# Nanobody mutations against a clostridial DUF3343 protein

An arginine projecting from a helix, with acidic residues on either side in the sequence, marked the site on this target, a DUF3343 domain-containing protein from a Clostridia bacterium. All structures and binding outcomes described here were computed predictions, and none was measured experimentally.

Target sequence: MGERVCLILTFYSSHFAIKLESVCQANDIPGKLIPVPRSISSSCGIALQAEVRDQEIIEQMAKEKGIEIEQVIAYKIEERKSILRSFFSGKSEK

Starting nanobody (VHH, 114 residues): QVQLVESGGGLVQVGGSLRLSCVVSGSVSNLLYLGWYRQAPGKRREMVADITRNGRTRYAGSVKGRFTISRDNAKKTSYLQMNNVKPEDTGVYYCRLLGSNPYWGQGTQVTVSS

Modelled complex:
């Protein structure tokens, strides 16, 4: 469970992203298409969000299916608790 | 030529234990994930557990805490230890190797009786 860190894969074109999501689904590997996070520079606006534990198998499946990956990034997800903590520290309501 | 051979299935009493084994044979260059699936009568085949090459595990919620997957990379073998079995665990258990193409075993029957 990568509750604070996930895997983000970027692509040179959206059809690669769509194809790799489909390969993950067919193999019961968690993965979903998301808009590329603003902090990540990429060639297209669609990324695959996956679990860090699955990096090796996802890269292997992509290679075997001829799916070119641009970047593979371990990405820190903003915690909702962080947001709540910031909210609480800025207000005296409780 | 890749073969997956399951063994260890059979009849087990409710609350009992059973251990399934799956041996992978043939030339396989990437034993990335070894997994177990099951199919109950009238239901779709479902994932039970998988294990990465470096030993990280993932379980279906219905078996978490009762089943344990493990692997022996030297023997190209995965194991599914089934404890505290329930009637809903009855089905055909399939071993899976995820790599260049998904490979499946022939299945082994597990029947949980009261």
């Amino acid at each position: 469970m990568g509750e604070r860190v996930c895997l983000i894969l970027t692509f040179y074109s959206s059809h690669f992203a769509i194809k790799l999501e489909s390969v993950c689904q067919a193999n019961d590997i968690p993965g979903k298409l998301i808009p590329v996070p603003r902090s990540i520079s990429s060639s297209c606006g669609i990324a695959l969000q996956a679990e860090v534990r699955d990096q090796e198998i996802i890269e292997q499946m992509a290679k075997e299916k001829g799916i070119e990956i641009e970047q593979v990034i371990a990405y820190k997800i903003e915690e909702r608790k962080s947001i709540l903590r910031s909210f609480f520290s800025g207000k005296s309501e409780k | 030529q890749v073969q997956l051979v399951e063994s260890g299935g059979g009849l087990v009493q409710v609350g009992g234990s059973l251990r399934l084994s799956c041996v992978v044979s043939g030339s396989v260059s990437n034993l990335l994930y070894l997994g177990w699936y099951r199919q109950a009568p009238g239901k779709r085949r479902e994932m039970v557990a998988d294990i990465t090459r470096n030993g990280r595990t993932r379980y279906a919620g219905s078996v978490k805490g009762r089943f344990t997957i493990s692997r022996d990379n030297a023997k190209k073998t995965s194991y599914l230890q089934m404890n505290n079995v329930k009637p809903e665990d009855t089905g055909v258990y399939y071993c899976r190797l995820l790599g260049s193409n998904p490979y499946w075993g022939q299945g082994t029957q597990v029947t949980v009786s009261s």

Numbering is sequential along each chain and follows no antibody scheme. The arginine was target Arg53, which formed a salt bridge with binder Asp50. The binder had an Arg53 of its own, paired with target Glu56. Nearby, target Ile29 and Ile57 offered a hydrophobic patch, while target Asn27 and Asp28 formed a polar edge.

Each candidate carried one or two binder mutations and was compared with the reference, the best design up to that point, from which it was made.

## 1. Asn30→Ser

Binder Asn30, in CDR1, only grazed target Gln60 and Glu64. With serine there, predicted affinity was essentially unchanged, and the starting design remained the reference. Ser30 brushed Gln60 alone. Elsewhere, target Asn27 gained a hydrogen bond from the backbone of binder Gly99 and lost its packing with binder Leu98, possibly an even trade.

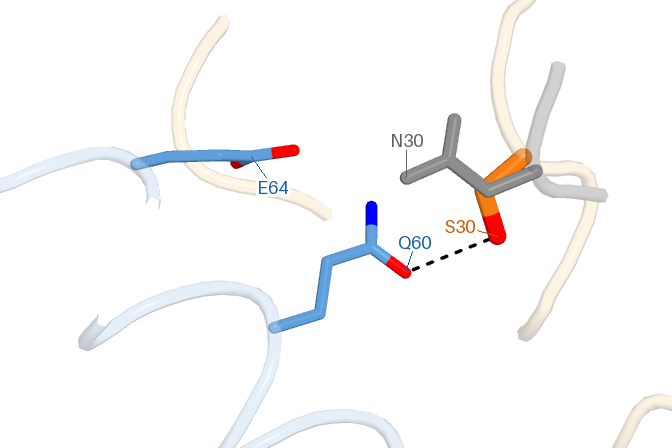
Asn30→Ser near target Gln60 and Glu64, with the old side chain gray, the new one orange and target residues blue. Dashes in these pictures mark polar contacts in a single prediction; the discussion ignores those that don't recur across predictions.

## 2. Leu32→Ile and Arg58→Tyr

Binder Leu32, in CDR1, rested against target Glu56, Ile57 and Gln60. Binder Arg58, in CDR2, formed salt bridges with target Glu51 and Asp54 and lay against Pro30 and the like-charged Arg53. Together, the mutations were expected to hurt greatly. The nanobody could no longer be placed reliably. Losing the salt bridges was a plausible cause, although the branched isoleucine may also have contributed.

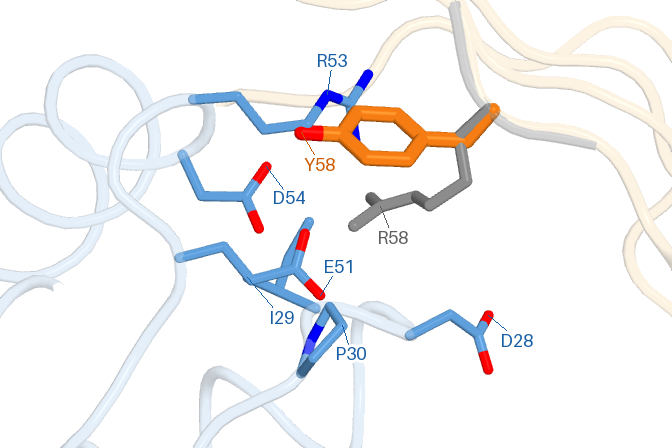
Arg58→Tyr overlaid on the reference pose, with target Pro30, Glu51, Arg53 and Asp54.

## 3. Arg58→Asp

This candidate reversed the charge of binder Arg58, the partner of target Glu51 and Asp54. Predicted affinity was far lower, and no dependable binding arrangement emerged. Aspartate might have suited target Arg53, but repulsion from the two acidic residues probably outweighed that attraction.

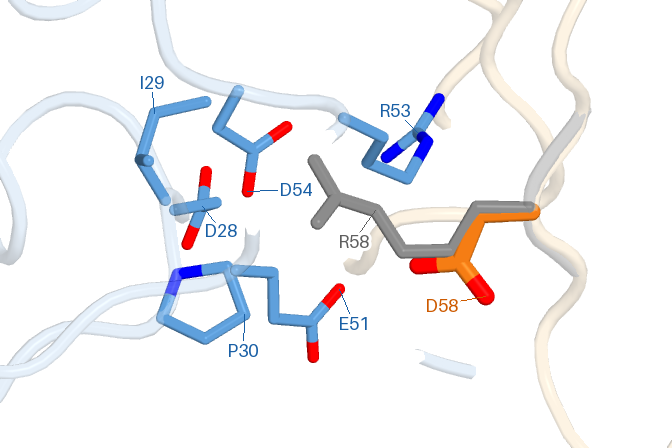
Arg58→Asp superimposed on the reference pose, near target Glu51, Arg53 and Asp54.

## 4. Tyr33→Trp

In CDR1, binder Tyr33 lay on target Ile29 and Ile57 and hydrogen-bonded to Asp54 and the backbone of target Arg53. The modelled interface deteriorated with tryptophan. Its contacts were too uncertain to describe, but the larger ring system, which has no hydroxyl, may have fitted this space poorly.

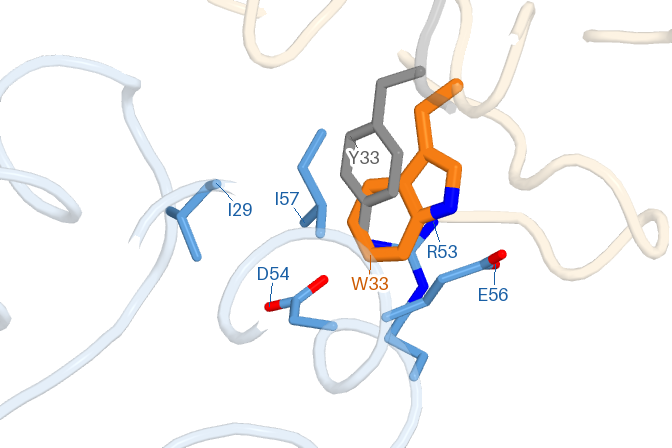
Tyr33→Trp with target Ile29, Arg53, Asp54 and Ile57.

## 5. Ser100→Gly

Binder Ser100, in CDR3, sat against target Glu64 and hydrogen-bonded to it through its own backbone. Removing the side chain gave a far higher predicted affinity, and this candidate became the reference. Gly100 made only light contact with target Ile57, Gln60, Met61 and Glu64, while binder Arg96 gained a hydrogen bond to the backbone of target Asn27. Glycine takes little room and permits unusual backbone angles, so it may have let the loop settle better against the helix.

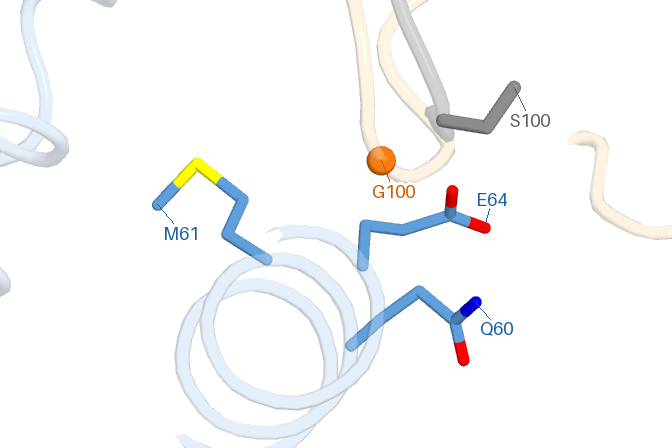
Ser100→Gly beside target Gln60, Met61 and Glu64.

## 6. Thr52→Met and Gly100→Arg

Binder Thr52, in CDR2, just reached target Arg53, and Gly100 skimmed the target helix from Ile57 to Glu64. When both were enlarged, the modelled interface deteriorated sharply. No trustworthy pose remained. Crowding by Arg100 would agree with a need for little bulk there, but its effect could not be separated from that of Met52.

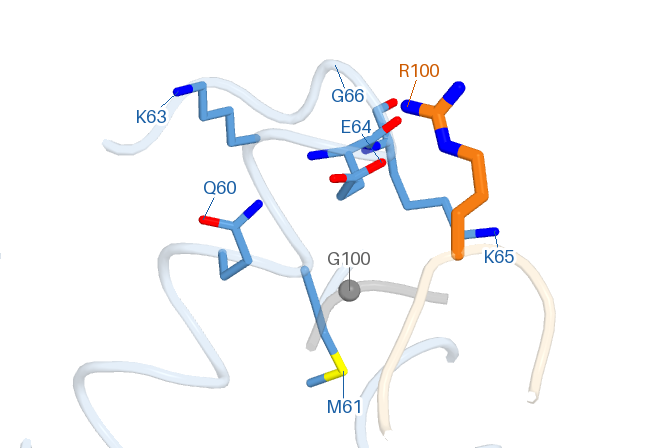
Gly100→Arg overlaid on the reference pose, with target Gln60, Met61, Glu64 and Lys65.

## 7. Pro102→Ile

Binder Pro102, in CDR3, had only marginal contact with target Asn27. Isoleucine in its place was expected to hurt badly. Ile102 touched Asn27 just as faintly, so the contacts did not explain the loss. Proline restricts the backbone and may have been holding the loop in shape.

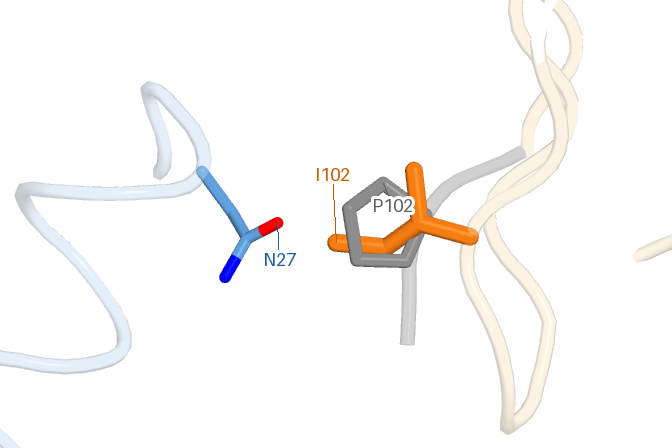
Pro102→Ile next to target Asn27.

## 8. Gly99→Ser

Binder Gly99, also in CDR3, lightly touched target Ile57 and Gln60. Predicted affinity was higher with serine, which joined Gly100 in the reference. Ser99 kept those contacts and added a faint one with target Glu64, too little to account clearly for the gain. It may have steadied a loop that otherwise held consecutive glycines.

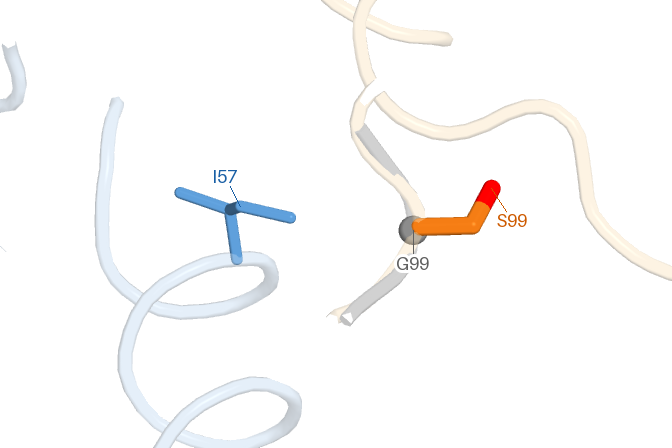
Gly99→Ser next to target Ile57.

## 9. Asp50→Glu

Binder Asp50, the CDR2 salt-bridge partner of target Arg53, was lengthened by one methylene group. Predicted affinity came out much lower. Glu50 still formed the salt bridge, so no lost contact accounted for the result. The longer side chain perhaps had to adopt a strained shape to reach the same partner.

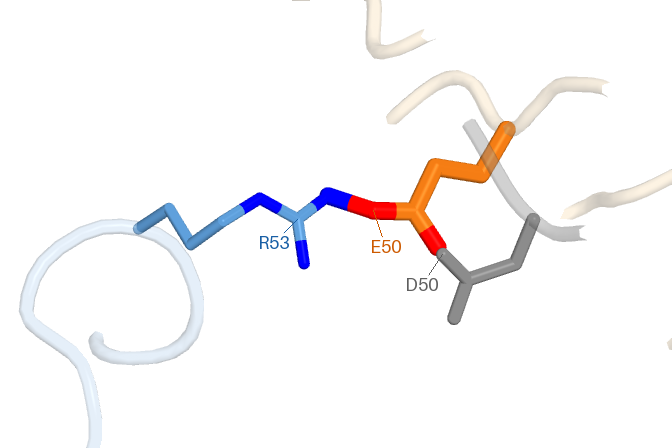
Asp50→Glu with target Arg53.

## 10. Leu32→Arg

Arginine replaced binder Leu32, which lay across target Glu56, Ile57 and Gln60. The modelled interface deteriorated severely. Arg32 gained a salt bridge with Glu56 and still leaned on Ile57, but no longer packed against Glu56 or Gln60. Binder Arg56 also lost its packing on target Arg53. The new charge pair was apparently a poor substitute for leucine's close nonpolar fit.

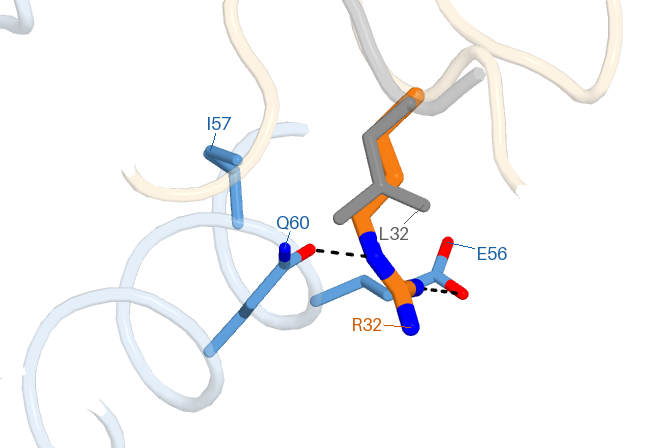
Leu32→Arg with target Glu56, Ile57 and Gln60.

## 11. Pro102→Thr

Binder Pro102, only just in reach of target Asn27, was changed to a small polar residue. Predicted affinity was lower. Thr102 nevertheless hydrogen-bonded to Asn27, and binder Leu98 gained packing on target Met61. As with isoleucine, losing proline's backbone constraint may have been the cost, perhaps partly offset here by the added contacts.

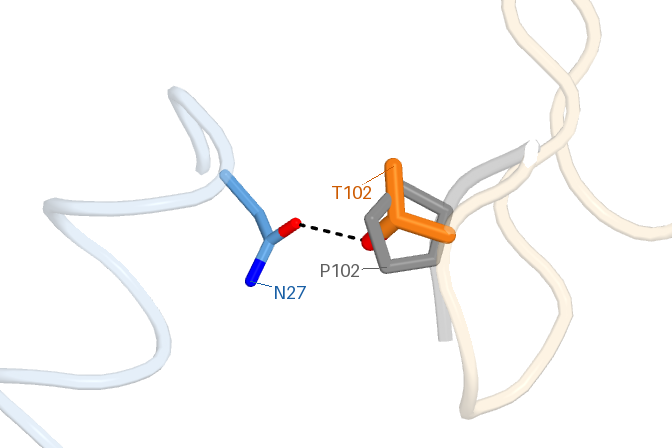
Pro102→Thr beside target Asn27.

## 12. Arg58→Thr

A short, neutral side chain replaced binder Arg58, which bridged target Glu51 and Asp54 and covered Pro30. The mutation was expected to hurt considerably, and the binder's position became uncertain. Since threonine introduced no negative charge, losing arginine's reach and salt bridges seemed sufficient to do the damage.

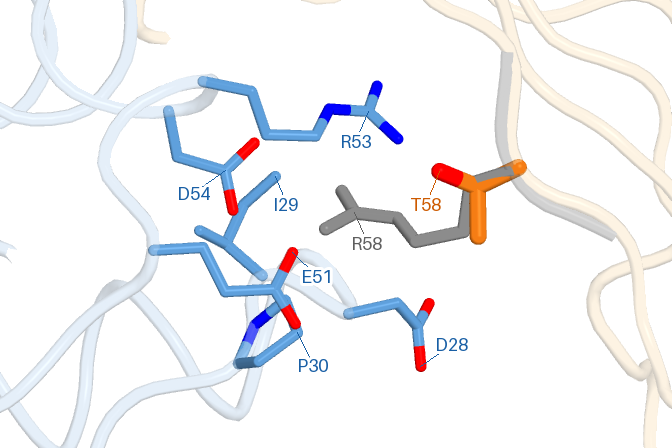
Arg58→Thr laid over the reference pose, with target Pro30, Glu51, Arg53 and Asp54.

## 13. Arg53→Lys and Arg96→Ser

Binder Arg53, in CDR2, paired with target Glu56, while binder Arg96, in CDR3, hydrogen-bonded to the backbone of target Asn27. This candidate's predicted affinity was far lower. Lys53 preserved the salt bridge, whereas Ser96 made no consistent contact with the target. That made the shortening at position 96 the likelier cause, though neither mutation was tested alone.

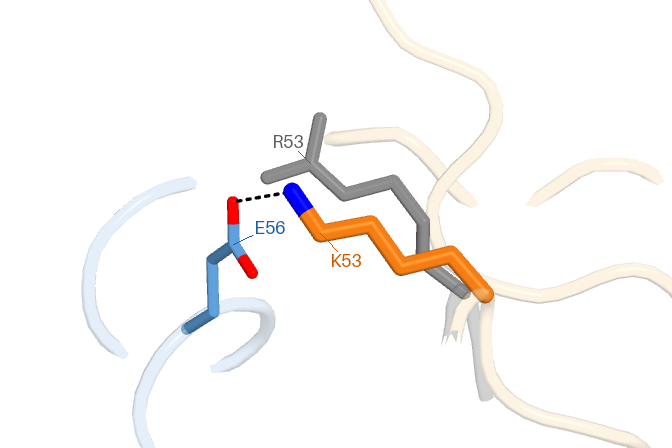
Binder Arg53→Lys with target Glu56.

## 14. Arg53→Gln and Arg58→Glu

Binder Arg53 supplied the salt bridge to target Glu56, and binder Arg58 those to Glu51 and Asp54. With the first neutralized and the second reversed in charge, the modelled interface deteriorated greatly. No reliable pose was found. Together the mutations probably left CDR2 badly matched to this acidic stretch of the target.

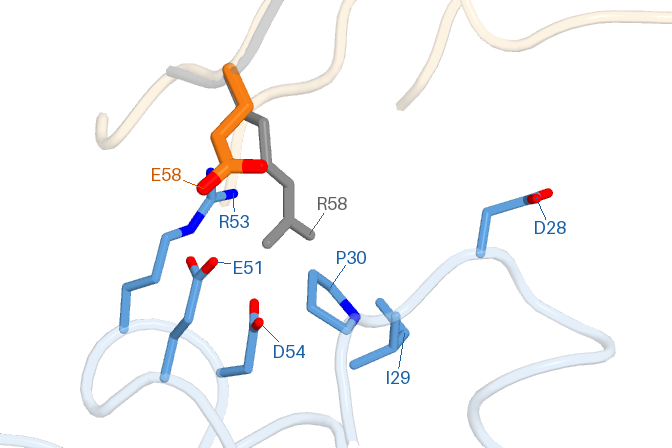
Arg58→Glu superimposed on the reference pose, near target Glu51, Arg53 and Asp54.

## 15. Leu98→Lys

Binder Leu98, in CDR3, nestled against target Asn27, Ile29 and Ile57. Lysine was expected to hurt severely, and the complex could not be modelled with confidence. A charged amine set against the isoleucines would probably have had to shed water with little compensation.

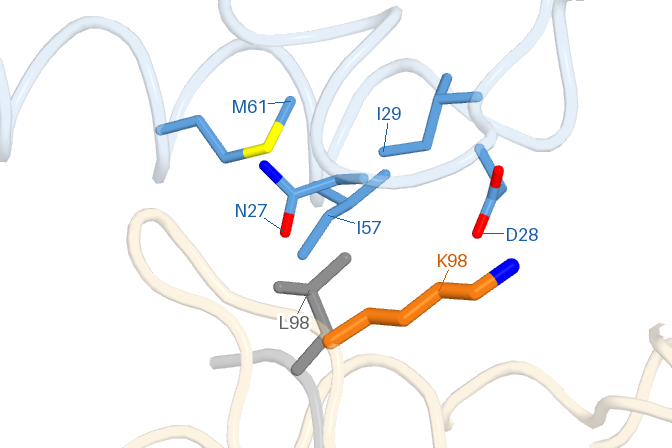
Leu98→Lys among target Asn27, Ile29, Ile57 and Met61.

## 16. Arg58→Leu

Here a hydrophobic residue replaced binder Arg58, which contacted target Pro30, Glu51, Arg53 and Asp54. Predicted affinity was lower, though the drop was smaller than with aspartate or threonine. Leu58 merely grazed target Arg53. Its nonpolar bulk may have stood in for part of arginine's stem, but it could not supply the salt bridges.

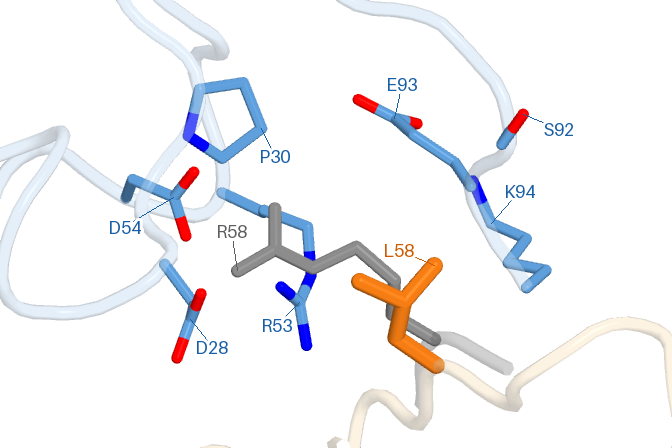
Arg58→Leu with target Asp28, Pro30, Arg53 and Asp54.

## 17. Tyr33→Leu and Arg56→Asp

Binder Tyr33 packed against target Ile29, Asp54 and Ile57, with hydrogen bonds to Asp54 and the backbone of target Arg53. Binder Arg56, in CDR2, lay against that same arginine. The modelled interface improved, and both mutations entered the reference.

Asp56 engaged target Arg53 through a salt bridge, packing and a backbone hydrogen bond, and binder Thr52 now packed against it too. Leu33 lacked tyrosine's hydrogen bonds and only brushed target Ile29, Arg53 and Ile57. Turning a like-charge pair into an attractive one was a plausible source of the gain, but neither mutation could be credited separately.

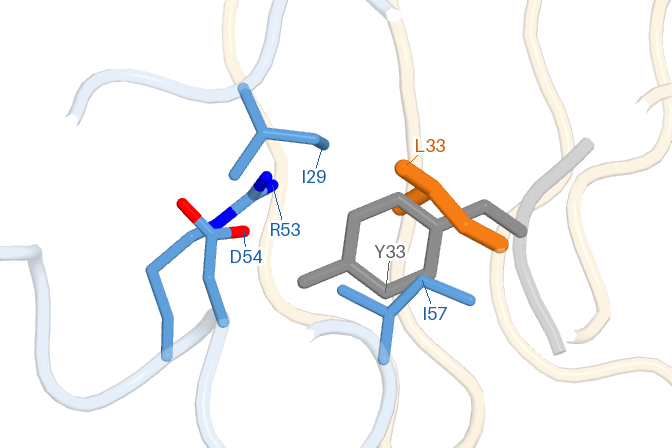
Tyr33→Leu with target Ile29, Arg53, Asp54 and Ile57.

## 18. Ile51→Ala and Arg96→Asn

Binder Ile51, in CDR2, scarcely touched target Arg53, and binder Arg96 held the backbone of target Asn27 by a hydrogen bond. The pair of mutations was expected to hurt. Ala51 kept the faint contact, but Asn96 found no stable partner. Binder Arg58 lost its salt bridges and its packing on target Arg53, bonding instead to the backbone of target Asp28, while binder Leu98 gained packing on target Met61. Either mutation could have caused this rearrangement, which probably added to the loss.

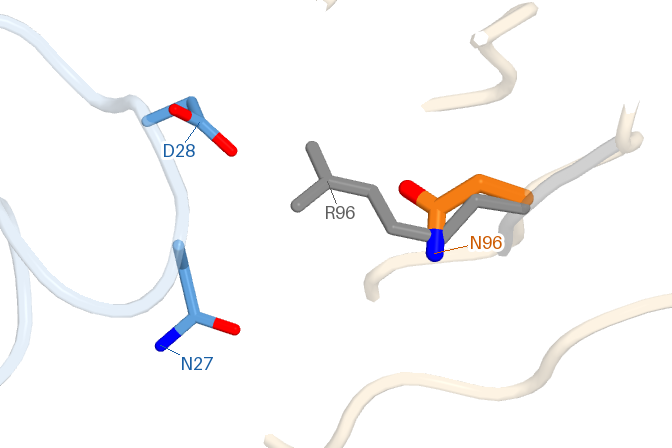
Arg96→Asn near target Asn27 and Asp28.

## 19. Thr57→Val

Binder Thr57, in CDR2, made glancing contact with target Arg53. Exchanging its hydroxyl for a methyl group left predicted affinity about the same, and the reference was kept. Val57 touched the arginine equally lightly, suggesting that the hydroxyl contributed little.

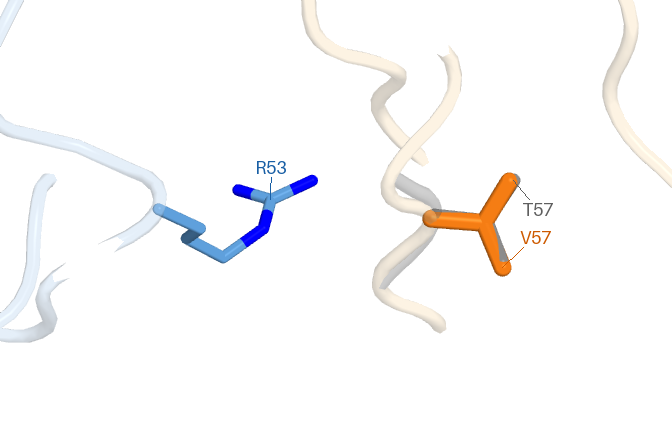
Thr57→Val beside target Arg53.

## The final design and what the predictions favored

Candidate 17 was the best design overall, carrying Tyr33→Leu, Arg56→Asp, Gly99→Ser and Ser100→Gly. Its predicted affinity was far higher than that of the starting nanobody, and its interface was modelled with confidence.

Final sequence: QVQLVESGGGLVQVGGSLRLSCVVSGSVSNLLLLGWYRQAPGKRREMVADITRNGDTRYAGSVKGRFTISRDNAKKTSYLQMNNVKPEDTGVYYCRLLSGNPYWGQGTQVTVSS

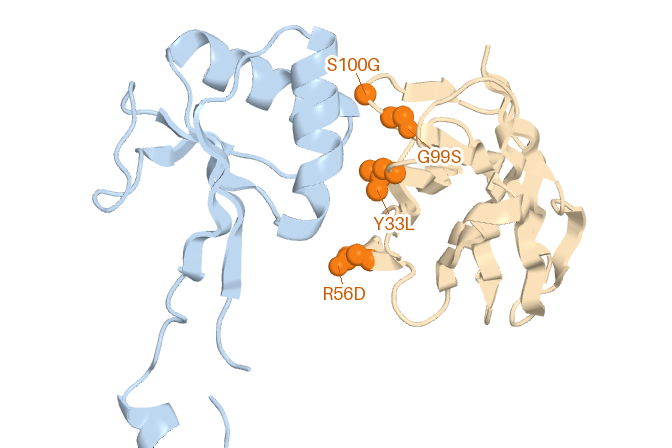
The final complex, with the target pale blue, the binder pale orange and side chains that differ from the start as orange spheres.

The predictions favored a CDR2 that complemented the target's mixed charges. Binder Asp50 and Asp56 paired with target Arg53, with Thr52 packed alongside, and even glutamate was a poor replacement at position 50. Binder Arg58 bridged target Glu51 and Asp54, and every candidate that replaced it fared worse. Binder Arg53 supplied the positive partner for target Glu56.

Over the hydrophobic patch around target Ile57, the predictions favored leucine at binder positions 32 and 98 over the positively charged residues tried. At position 33 tryptophan was disfavored, while leucine was accepted in combination with Asp56. At the polar edge, framework Tyr37 of the binder, never mutated, bonded to target Asp28. Binder Arg96 reached the backbone of target Asn27, and shorter residues there fared worse, though only in paired mutations.

In CDR3, the predictions favored small residues, Ser99 and Gly100, together with Pro102, probably for the loop shape they supported. They argued against giving up that proline or Leu32 for an extra polar contact, since a new hydrogen bond at one and a new salt bridge at the other each came with lower predicted affinity.